The starting design is an antibody Fv that settles into no well-defined position on its target, a segment of DNA topoisomerase 1 (topA) from Thermoplasma acidophilum. Nothing here is measured: structures and binding effects alike are computational predictions.

Target: FRIIIAEKADAGRRIAYFLSGGQVKSHRAKGTSYLEFEYNGSKTYLIPLSGHIVEADFESGYSDWNKIDLSDLIDARIVKNIKNKVAYQTLQAFRGKVEEIVIATDYDREGELIGVEALDIIKEGKEEIRRAKFSAL

Starting design: VH: EVQLVQSGAEVKKPGATVKISCKVSGYTFTDYYIHWVQQAPGKGLEWMGRVDPYSGETYYNQKFKDKATITADKSTDTAYMELSSLRSEDTAVYFCATEPWLRGYFDYWGQGTLVTVSS VL: DIQMTQSPSSVSASVGDRVTITCKASQDISSWVAWYQQKPGKAPKLLIYAASSLQSGVPSRFSGSGSGTDFTLTISSLQPEDFATYYCQQANSYTFGGGTKVEIK

Backbone model:
Amino acid sequence: FRIIIAEKADAGRRIAYFLSGGQVKSHRAKGTSYLEFEYNGSKTYLIPLSGHIVEADFESGYSDWNKIDLSDLIDARIVKNIKNKVAYQTLQAFRGKVEEIVIATDYDREGELIGVEALDIIKEGKEEIRRAKFSAL
Amino acid sequence: EVQLVQSGAEVKKPGATVKISCKVSGYTFTDYYIHWVQQAPGKGLEWMGRVDPYSGETYYNQKFKDKATITADKSTDTAYMELSSLRSEDTAVYFCATEPWLRGYFDYWGQGTLVTVSS
Amino acid sequence: DIQMTQSPSSVSASVGDRVTITCKASQDISSWVAWYQQKPGKAPKLLIYAASSLQSGVPSRFSGSGSGTDFTLTISSLQPEDFATYYCQQANSYTFGGGTKVEIK
Repeated sequence: FRIIIAEKADAGRRIAYFLSGGQVKSHRAKGTSYLEFEYNGSKTYLIPLSGHIVEADFESGYSDWNKIDLSDLIDARIVKNIKNKVAYQTLQAFRGKVEEIVIATDYDREGELIGVEALDIIKEGKEEIRRAKFSAL
Repeated sequence: EVQLVQSGAEVKKPGATVKISCKVSGYTFTDYYIHWVQQAPGKGLEWMGRVDPYSGETYYNQKFKDKATITADKSTDTAYMELSSLRSEDTAVYFCATEPWLRGYFDYWGQGTLVTVSS
Repeated sequence: DIQMTQSPSSVSASVGDRVTITCKASQDISSWVAWYQQKPGKAPKLLIYAASSLQSGVPSRFSGSGSGTDFTLTISSLQPEDFATYYCQQANSYTFGGGTKVEIK
């Protein structure tokens, strides 16, 4: 089946509605959120994101700025923290199960970065990956 | 069975505040957006805004952005709308309604709450 | 904003008549239209979603059609309980049409 990655919930709904003619199922359970519909005879799932899924931070133990000597920050390791838990868990639930991934985030720097974040979580390397623009939305 | 039960009618003076409740039963509260819709006497329906009870996120019709505050309490399965600085043109029936998350239409409606603003 | 222009504003009809109500969107909205029935003193009731999909429990005499900008609600044989006001609504930003009152002739 196909996965479509959208940048926002309302944008995702507009894409799903456009492709399906309004025959959409919505799913919210166990920390996941996605839309389900048929398009071109293929089962299609749409995962709406709400901005960045991960963010850079320091390891724990370096997060209290009032207690950290600035020289210690030079040695701190930078890690990626989950910023959007629902998006992350939804993408992980689909990891390794899809034939095609369509990135439908906004055509700007922020949207490209969000798309890359989603791909890093969901792809295993066998998927067909496409970039799409839904200008009528 | 799904039910939306709204608080009772209110009579207010200009400048007052009113808070209307909408208690939901018969489904998973966080699976639906909760919307509010105004109907002035003898007039049509006008969408005011929504809340996602799952995240607390809200979106407002620009016309009502400074008039209405919409909230949800998932511990009691109740949505609220507060109307501030009431004026006579705010006299209307106010409905709550459910949208299955992101489906775009309103499948269940409350009975409506009449708010009357009179000097 | 997407405007929904609904016509006529009222129609007088007899039981058994075919009634047609139209909505026109200010821009292409695909099939993102719902239709509601509202009786005096009552909440609206969903009839049609996605332009043509009948809501569960709604009689088959109600049908919807259209795509793009022009949408129609049809009542094939008007019944006494169908005298009400009907609203279209576009699903993208939740704009309602102005309503159509169906009255007894």

Residues are numbered sequentially along each chain. Each mutant is made from the best design so far, called the parent.

Heavy-chain Y54E/R103S: a worse predicted binder. The swaps replace an aromatic ring in CDR-H2 with an acid and remove a positive charge from CDR-H3. Neither parent nor mutant is reliably placed on the target, so contacts cannot explain the loss. The parent stays.

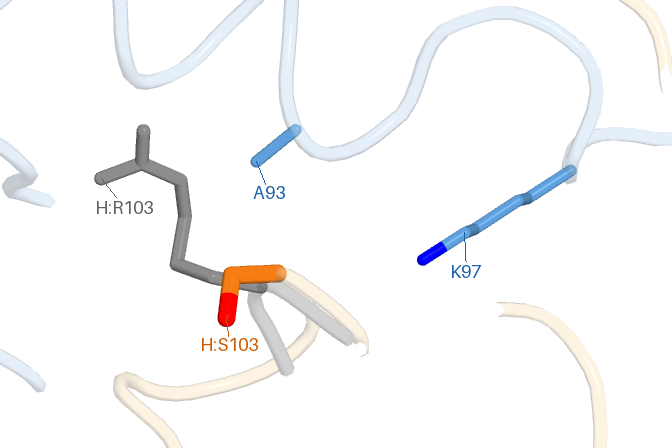
Heavy-chain R103S near target A93 and K97, with the parent laid onto the mutant's pose, the old side chain gray, the new one orange and target residues blue. Here and below, any dashes link polar atoms that lie close in one sampled model; a bond that most other predictions lack is treated as absent in the text.

The heavy-chain Y54E/T98R mutant looks like a step backward in the model. The same glutamate now comes with an arginine at the base of CDR-H3, and again there is no dependable interface to inspect. Y54E is the shared suspect, though neither mutant isolates it. Both swaps are dropped.

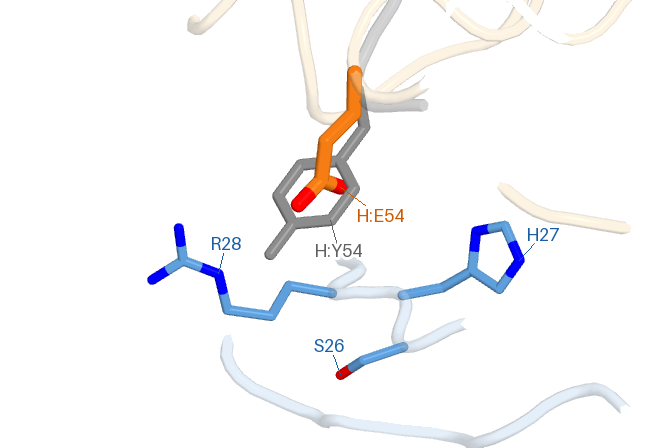
Heavy-chain Y54E near target S26, H27 and R28, with the parent laid onto the mutant's pose.

Light-chain S30Y/A91S renders the antibody a stronger predicted binder. A defined interface appears: light-chain Y30 lies against target F18, and light-chain S91 makes a backbone hydrogen bond to R13 on the same target helix. A tyrosine offers more surface to a phenylalanine than serine can, which may help seat the antibody, but the two contributions cannot be separated. This mutant becomes the parent.

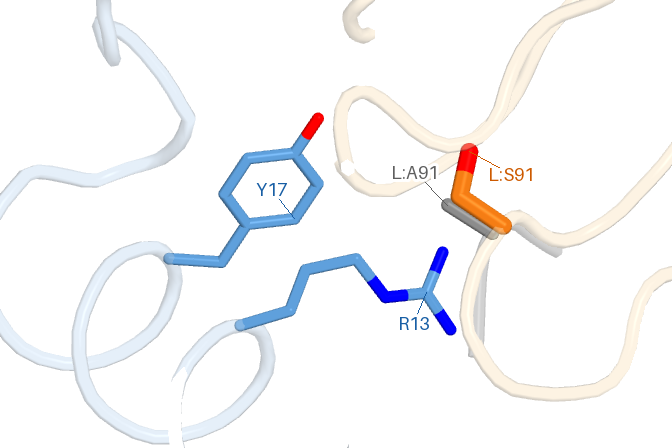
Light-chain A91S beside target R13 and Y17.

When heavy-chain R103D and light-chain S31L/N92Y/S93Q are introduced into the parent, predicted binding declines sharply. In the parent, heavy-chain R103 hydrogen-bonds through its backbone to target Y17, bonds to the backbone of V24 and rests against K25. Light-chain N92 engages target R13 and R14, while light-chain S31 and S93 only graze the surface. The mutant loses its defined placement and is discarded. A short aspartate may be unable to span what arginine does, but any of the swaps could be responsible.

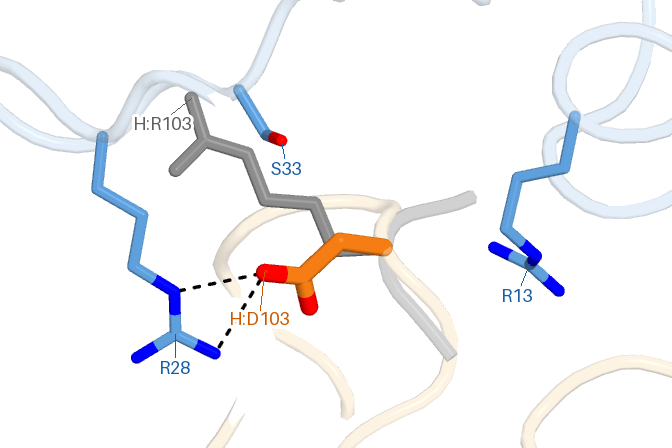
Heavy-chain R103D near target R13, R28 and S33, with the parent laid onto the mutant's pose.

Heavy-chain Y54E with light-chain S91A: a far worse predicted binder. The parent's heavy-chain Y54 lies against target R28 and V86, and its light-chain S91 bonds to R13. The mutant has no settled position and is set aside. Glutamate might seem a natural partner for R28, but it is a poor substitute for a ring against valine. That reading fits every Y54E mutant so far, although the reversion at 91 may share the blame.

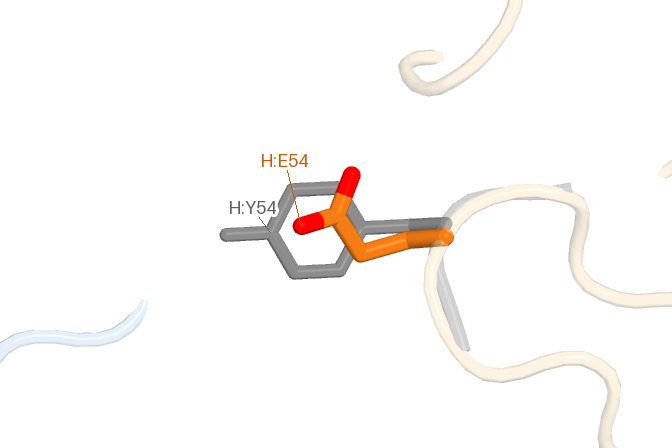
Heavy-chain Y54E, with the parent laid onto the mutant's pose and no target residue close enough to draw.

The mutant with heavy-chain S55D/T98R/R103Q and light-chain Y30R/N92D looks like an improvement in predicted binding. Light-chain D92 keeps the backbone bond to target R13 and turns simple contact with R14 into a salt bridge. Adding a complementary charge with little change of shape is a plausible source of the gain. Heavy-chain Q103 leaves target Y17, V24 and K25 to hydrogen-bond with S26, and heavy-chain W101 gains contact with H27. Light-chain R30 meets target G21 instead of F18, while heavy-chain D55 and R98 make no lasting contact. All five swaps carry forward.

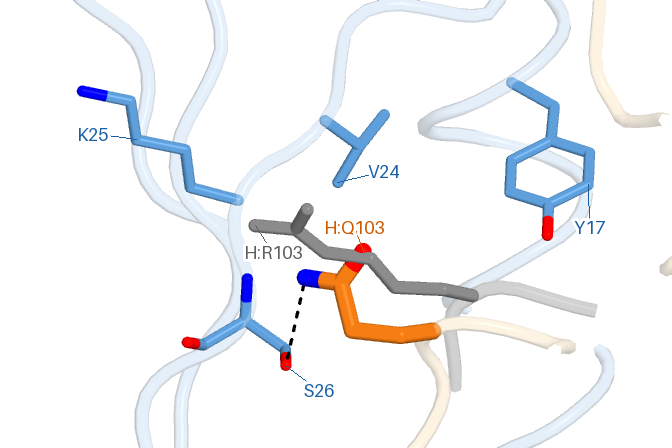
Heavy-chain R103Q among target Y17, V24, K25 and S26.

Heavy-chain D31N/Q103R probably renders the antibody a weaker binder in the model. N31 adds a hydrogen bond to the backbone of target R28, and light-chain D92 gains a salt bridge with R13. However, R103 lies along target K25 and S26 without glutamine's hydrogen bond, heavy-chain T30 loses its backbone bond to R28, and heavy-chain W101 leaves H27. The losses may outweigh the gains, and the parent stays.

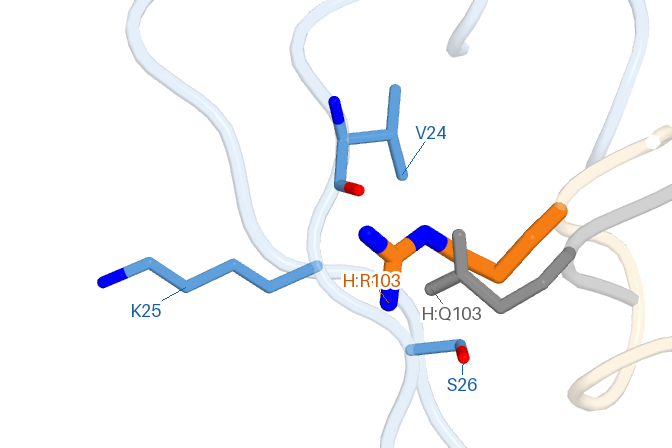
Heavy-chain Q103R beside target V24, K25 and S26.

When heavy-chain Q103R and light-chain S53N are introduced, predicted binding probably declines. This time the arginine bonds to both the side chain and backbone of target S26 and regains its backbone bond to Y17. Light-chain 53 has no steady partner before or after. The antibody shifts, however, and light-chain R30 loses target G21. Richer bonding at one residue need not improve the whole interface, and neither swap is kept.

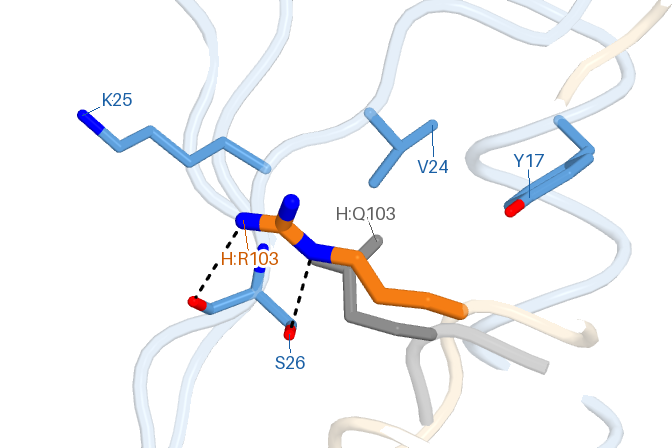
Heavy-chain Q103R among target Y17, V24, K25 and S26.

Heavy-chain Y59R/Q103R with light-chain W32Y: essentially no change in predicted binding. Where heavy-chain Y59 only brushes target D10, arginine forms a salt bridge, but it also brings positive charge close to R13 and R14. Heavy-chain R103 adds a bond to the backbone of target S26, and heavy-chain R50 no longer crowds R13 with like charge. The smaller ring at light-chain 32 keeps target R13 and Y17 but loses G22. Gains and costs appear to cancel, so the parent remains.

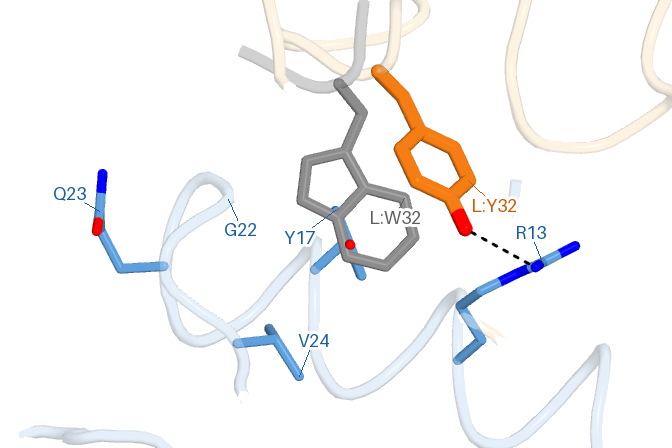
Light-chain W32Y near target R13, Y17 and G22.

The mutant with heavy-chain Y59N/P100W and light-chain D92Y looks like a wash in the model. Heavy-chain N59 hydrogen-bonds to target D10. W100, unlike the proline, reaches target S26 and R28, and heavy-chain Y54 picks up K30 and G31. Against this, light-chain Y92 touches target R14 without a salt bridge, and the heavy chain loses the bridge from E99 to R13, the bond from T30 to R28 and the contact of W101 with H27. New packing seems only to offset what is lost, and the swaps are not kept.

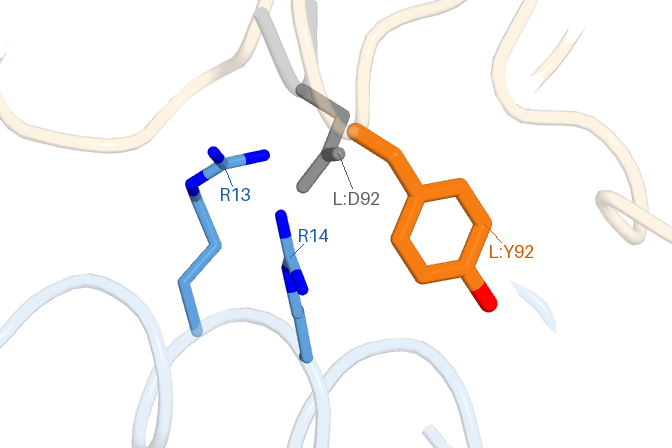
Light-chain D92Y beside target R13 and R14.

Heavy-chain D31Y/L102I with light-chain R30L/W32A renders the antibody a far weaker predicted binder. In the parent, heavy-chain L102 nestles among target A9, R13 and L35, and light-chain W32 covers R13, Y17 and G22. Heavy-chain D31 touches target R28, and light-chain R30 touches G21. The mutant cannot be placed reliably and is dropped. Removing the tryptophan ring is a likely cause, and isoleucine's different branching may fit poorly, but neither is tested alone.

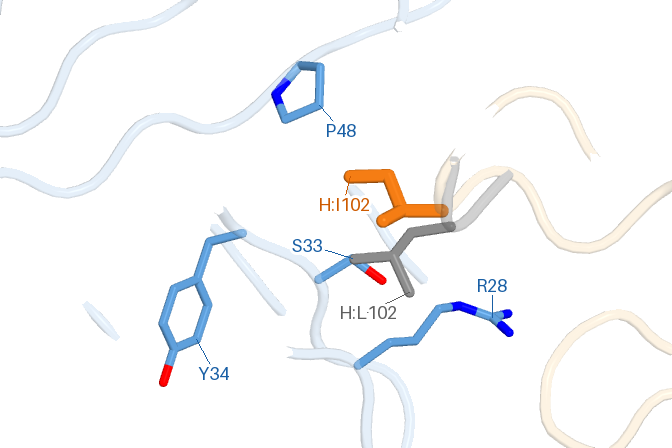
Heavy-chain L102I near target R28, S33, Y34 and P48, with the parent laid onto the mutant's pose.

When heavy-chain Y59R/Q103R/Y108V and light-chain R30Y/W32Y are introduced, predicted binding improves. Heavy-chain R59 bridges to target D10, though close to R14, and heavy-chain R103 bonds to the side chain and backbone of S26. Light-chain 30 moves from target G21 to Y17, where light-chain Y32 also rests while bonding to the backbone of G22. Heavy-chain L102 gains a backbone bond to target R13.

Three of these swaps together were neutral earlier, which points to R30Y, Y108V or both as the difference. Heavy-chain 108 has no steady target contact, so the easier explanation is that an aromatic ring at light-chain 30 suits the helix better than arginine does. This mutant becomes the parent.

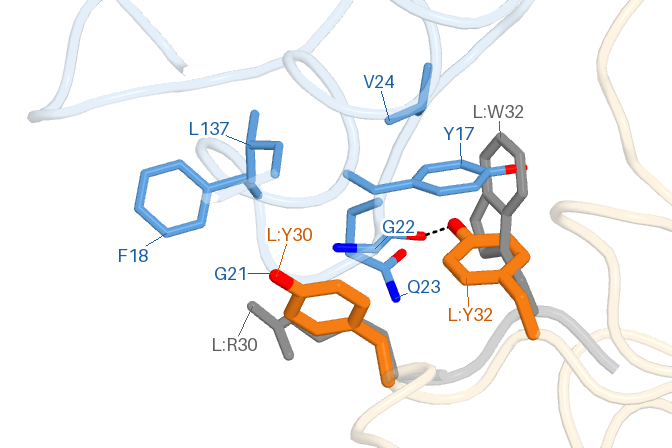
Light-chain R30Y/W32Y near target Y17, F18, G21 and G22.

Light-chain D92Y/S93D: a slightly worse predicted binder. Y92 lies against target R14 and Y17 but gives up the salt bridge to R14 and the backbone bond to R13. Heavy-chain L102 also loses its bond to R13. D93 finds no lasting partner, so an acid one position along apparently cannot stand in for D92. The new ring contact, and relief of the repulsion between heavy-chain R59 and target R14, may soften the loss. The parent stays.

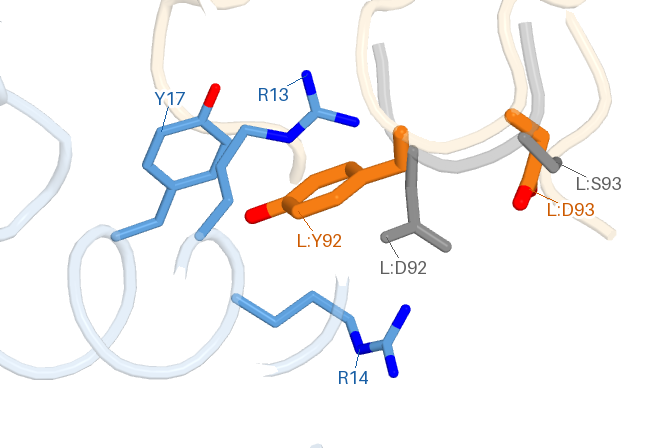
Light-chain D92Y/S93D beside target R13, R14 and Y17.

The mutant with heavy-chain D55S and light-chain S31N looks like an improvement in the model. Light-chain N31, longer than serine, reaches the backbone of target G22 and hydrogen-bonds to it, while light-chain Y32 lets go of that glycine. Heavy-chain 55 gives up only a glancing touch on target S50, and heavy-chain E99 loses its salt bridge to R13. These mixed changes explain the gain only partly. Both swaps carry forward.

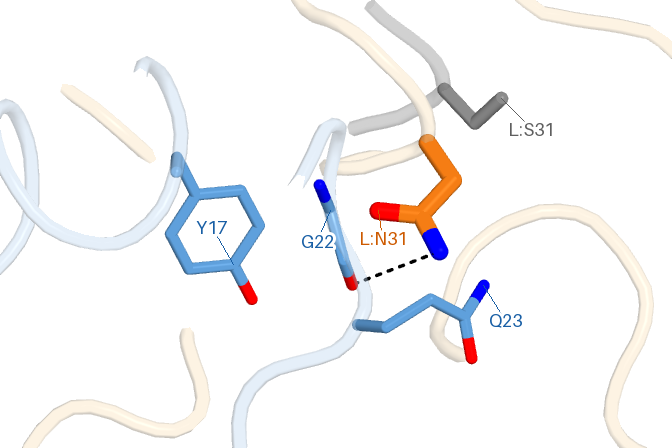
Light-chain S31N near target Y17, G22 and Q23.

Heavy-chain S55D/V108Y probably renders the antibody a weaker predicted binder. D55 again skims target S50, and neither valine nor tyrosine at 108 holds on to the target. The contacts do not account for this uncertain decline, and the parent is retained.

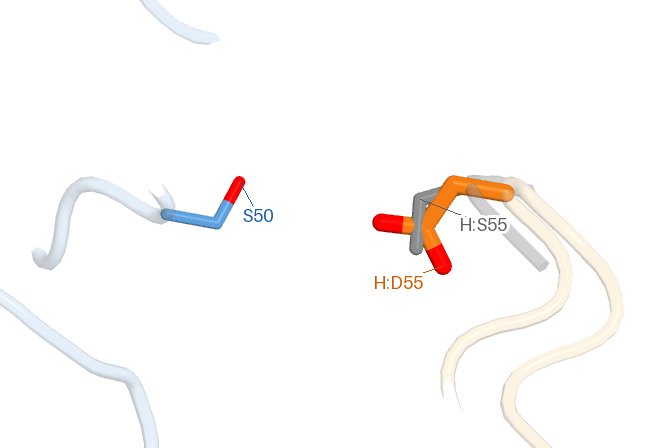
Heavy-chain S55D beside target S50.

When heavy-chain S55D/V108Y and light-chain N31S are introduced, predicted binding declines. Neither heavy-chain position makes lasting contact. Light-chain 31 loses its bond to the backbone of target G22, although light-chain Y30 now touches that residue. The decline is more certain than with the heavy-chain swaps alone, which suggests that the asparagine is useful. The parent stays.

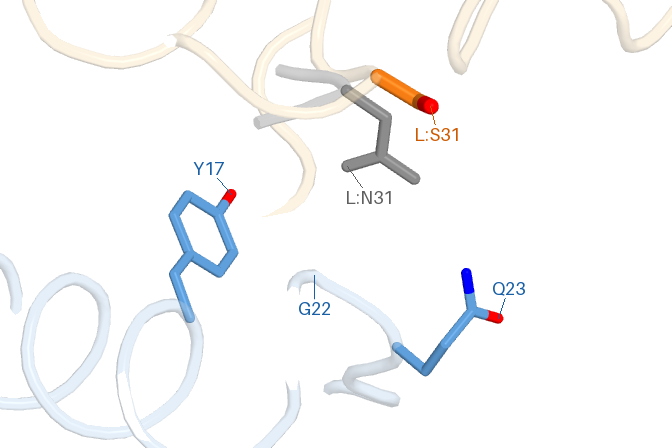
Light-chain N31S near target Y17, G22 and Q23.

The best design is therefore the one produced by heavy-chain D55S with light-chain S31N. It differs from the start by heavy-chain Y59R/T98R/Y108V and light-chain S30Y/S31N/W32Y/A91S/N92D. It is predicted to bind far better, with moderate confidence in the modelled interface.

Final design: VH: EVQLVQSGAEVKKPGATVKISCKVSGYTFTDYYIHWVQQAPGKGLEWMGRVDPYSGETRYNQKFKDKATITADKSTDTAYMELSSLRSEDTAVYFCAREPWLRGYFDVWGQGTLVTVSS VL: DIQMTQSPSSVSASVGDRVTITCKASQDIYNYVAWYQQKPGKAPKLLIYAASSLQSGVPSRFSGSGSGTDFTLTISSLQPEDFATYYCQQSDSYTFGGGTKVEIK

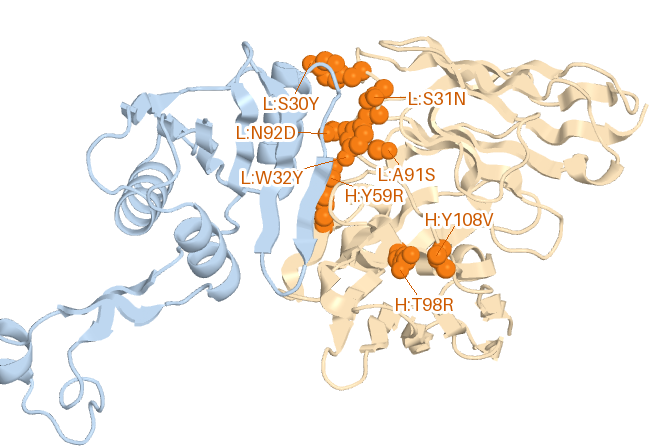
The final complex, with the target pale blue, the antibody pale orange and side chains that differ from the start as orange spheres.

The predictions favor a binder that grips both the target helix from A9 to F18 and the strands around S26 to L35. On the helix, they favor an aspartate at light-chain 92 facing R13 and R14, and aromatic rings at light-chain 30 and 32 against Y17, F18 and R13. An asparagine at light-chain 31 reaches the backbone of nearby G22. Heavy-chain R50 and R59 pair with target D10, although R59 sits close to the target's own arginines.

On the strands, heavy-chain W101, never swapped here, supplies a broad aromatic surface, and heavy-chain L102 fits between target L35 and the helix. Heavy-chain 103 suits a long hydrogen-bonding side chain, arginine or glutamine, directed at target S26. Heavy-chain T30 and D52 hold target R28, and heavy-chain Y54 covers V86.

The predictions weigh against acids at heavy-chain 54 and 103, against removing the ring at light-chain 32 and, more mildly, against moving the acid off light-chain 92. Each of these cautions rests on mutants that carry more than one swap.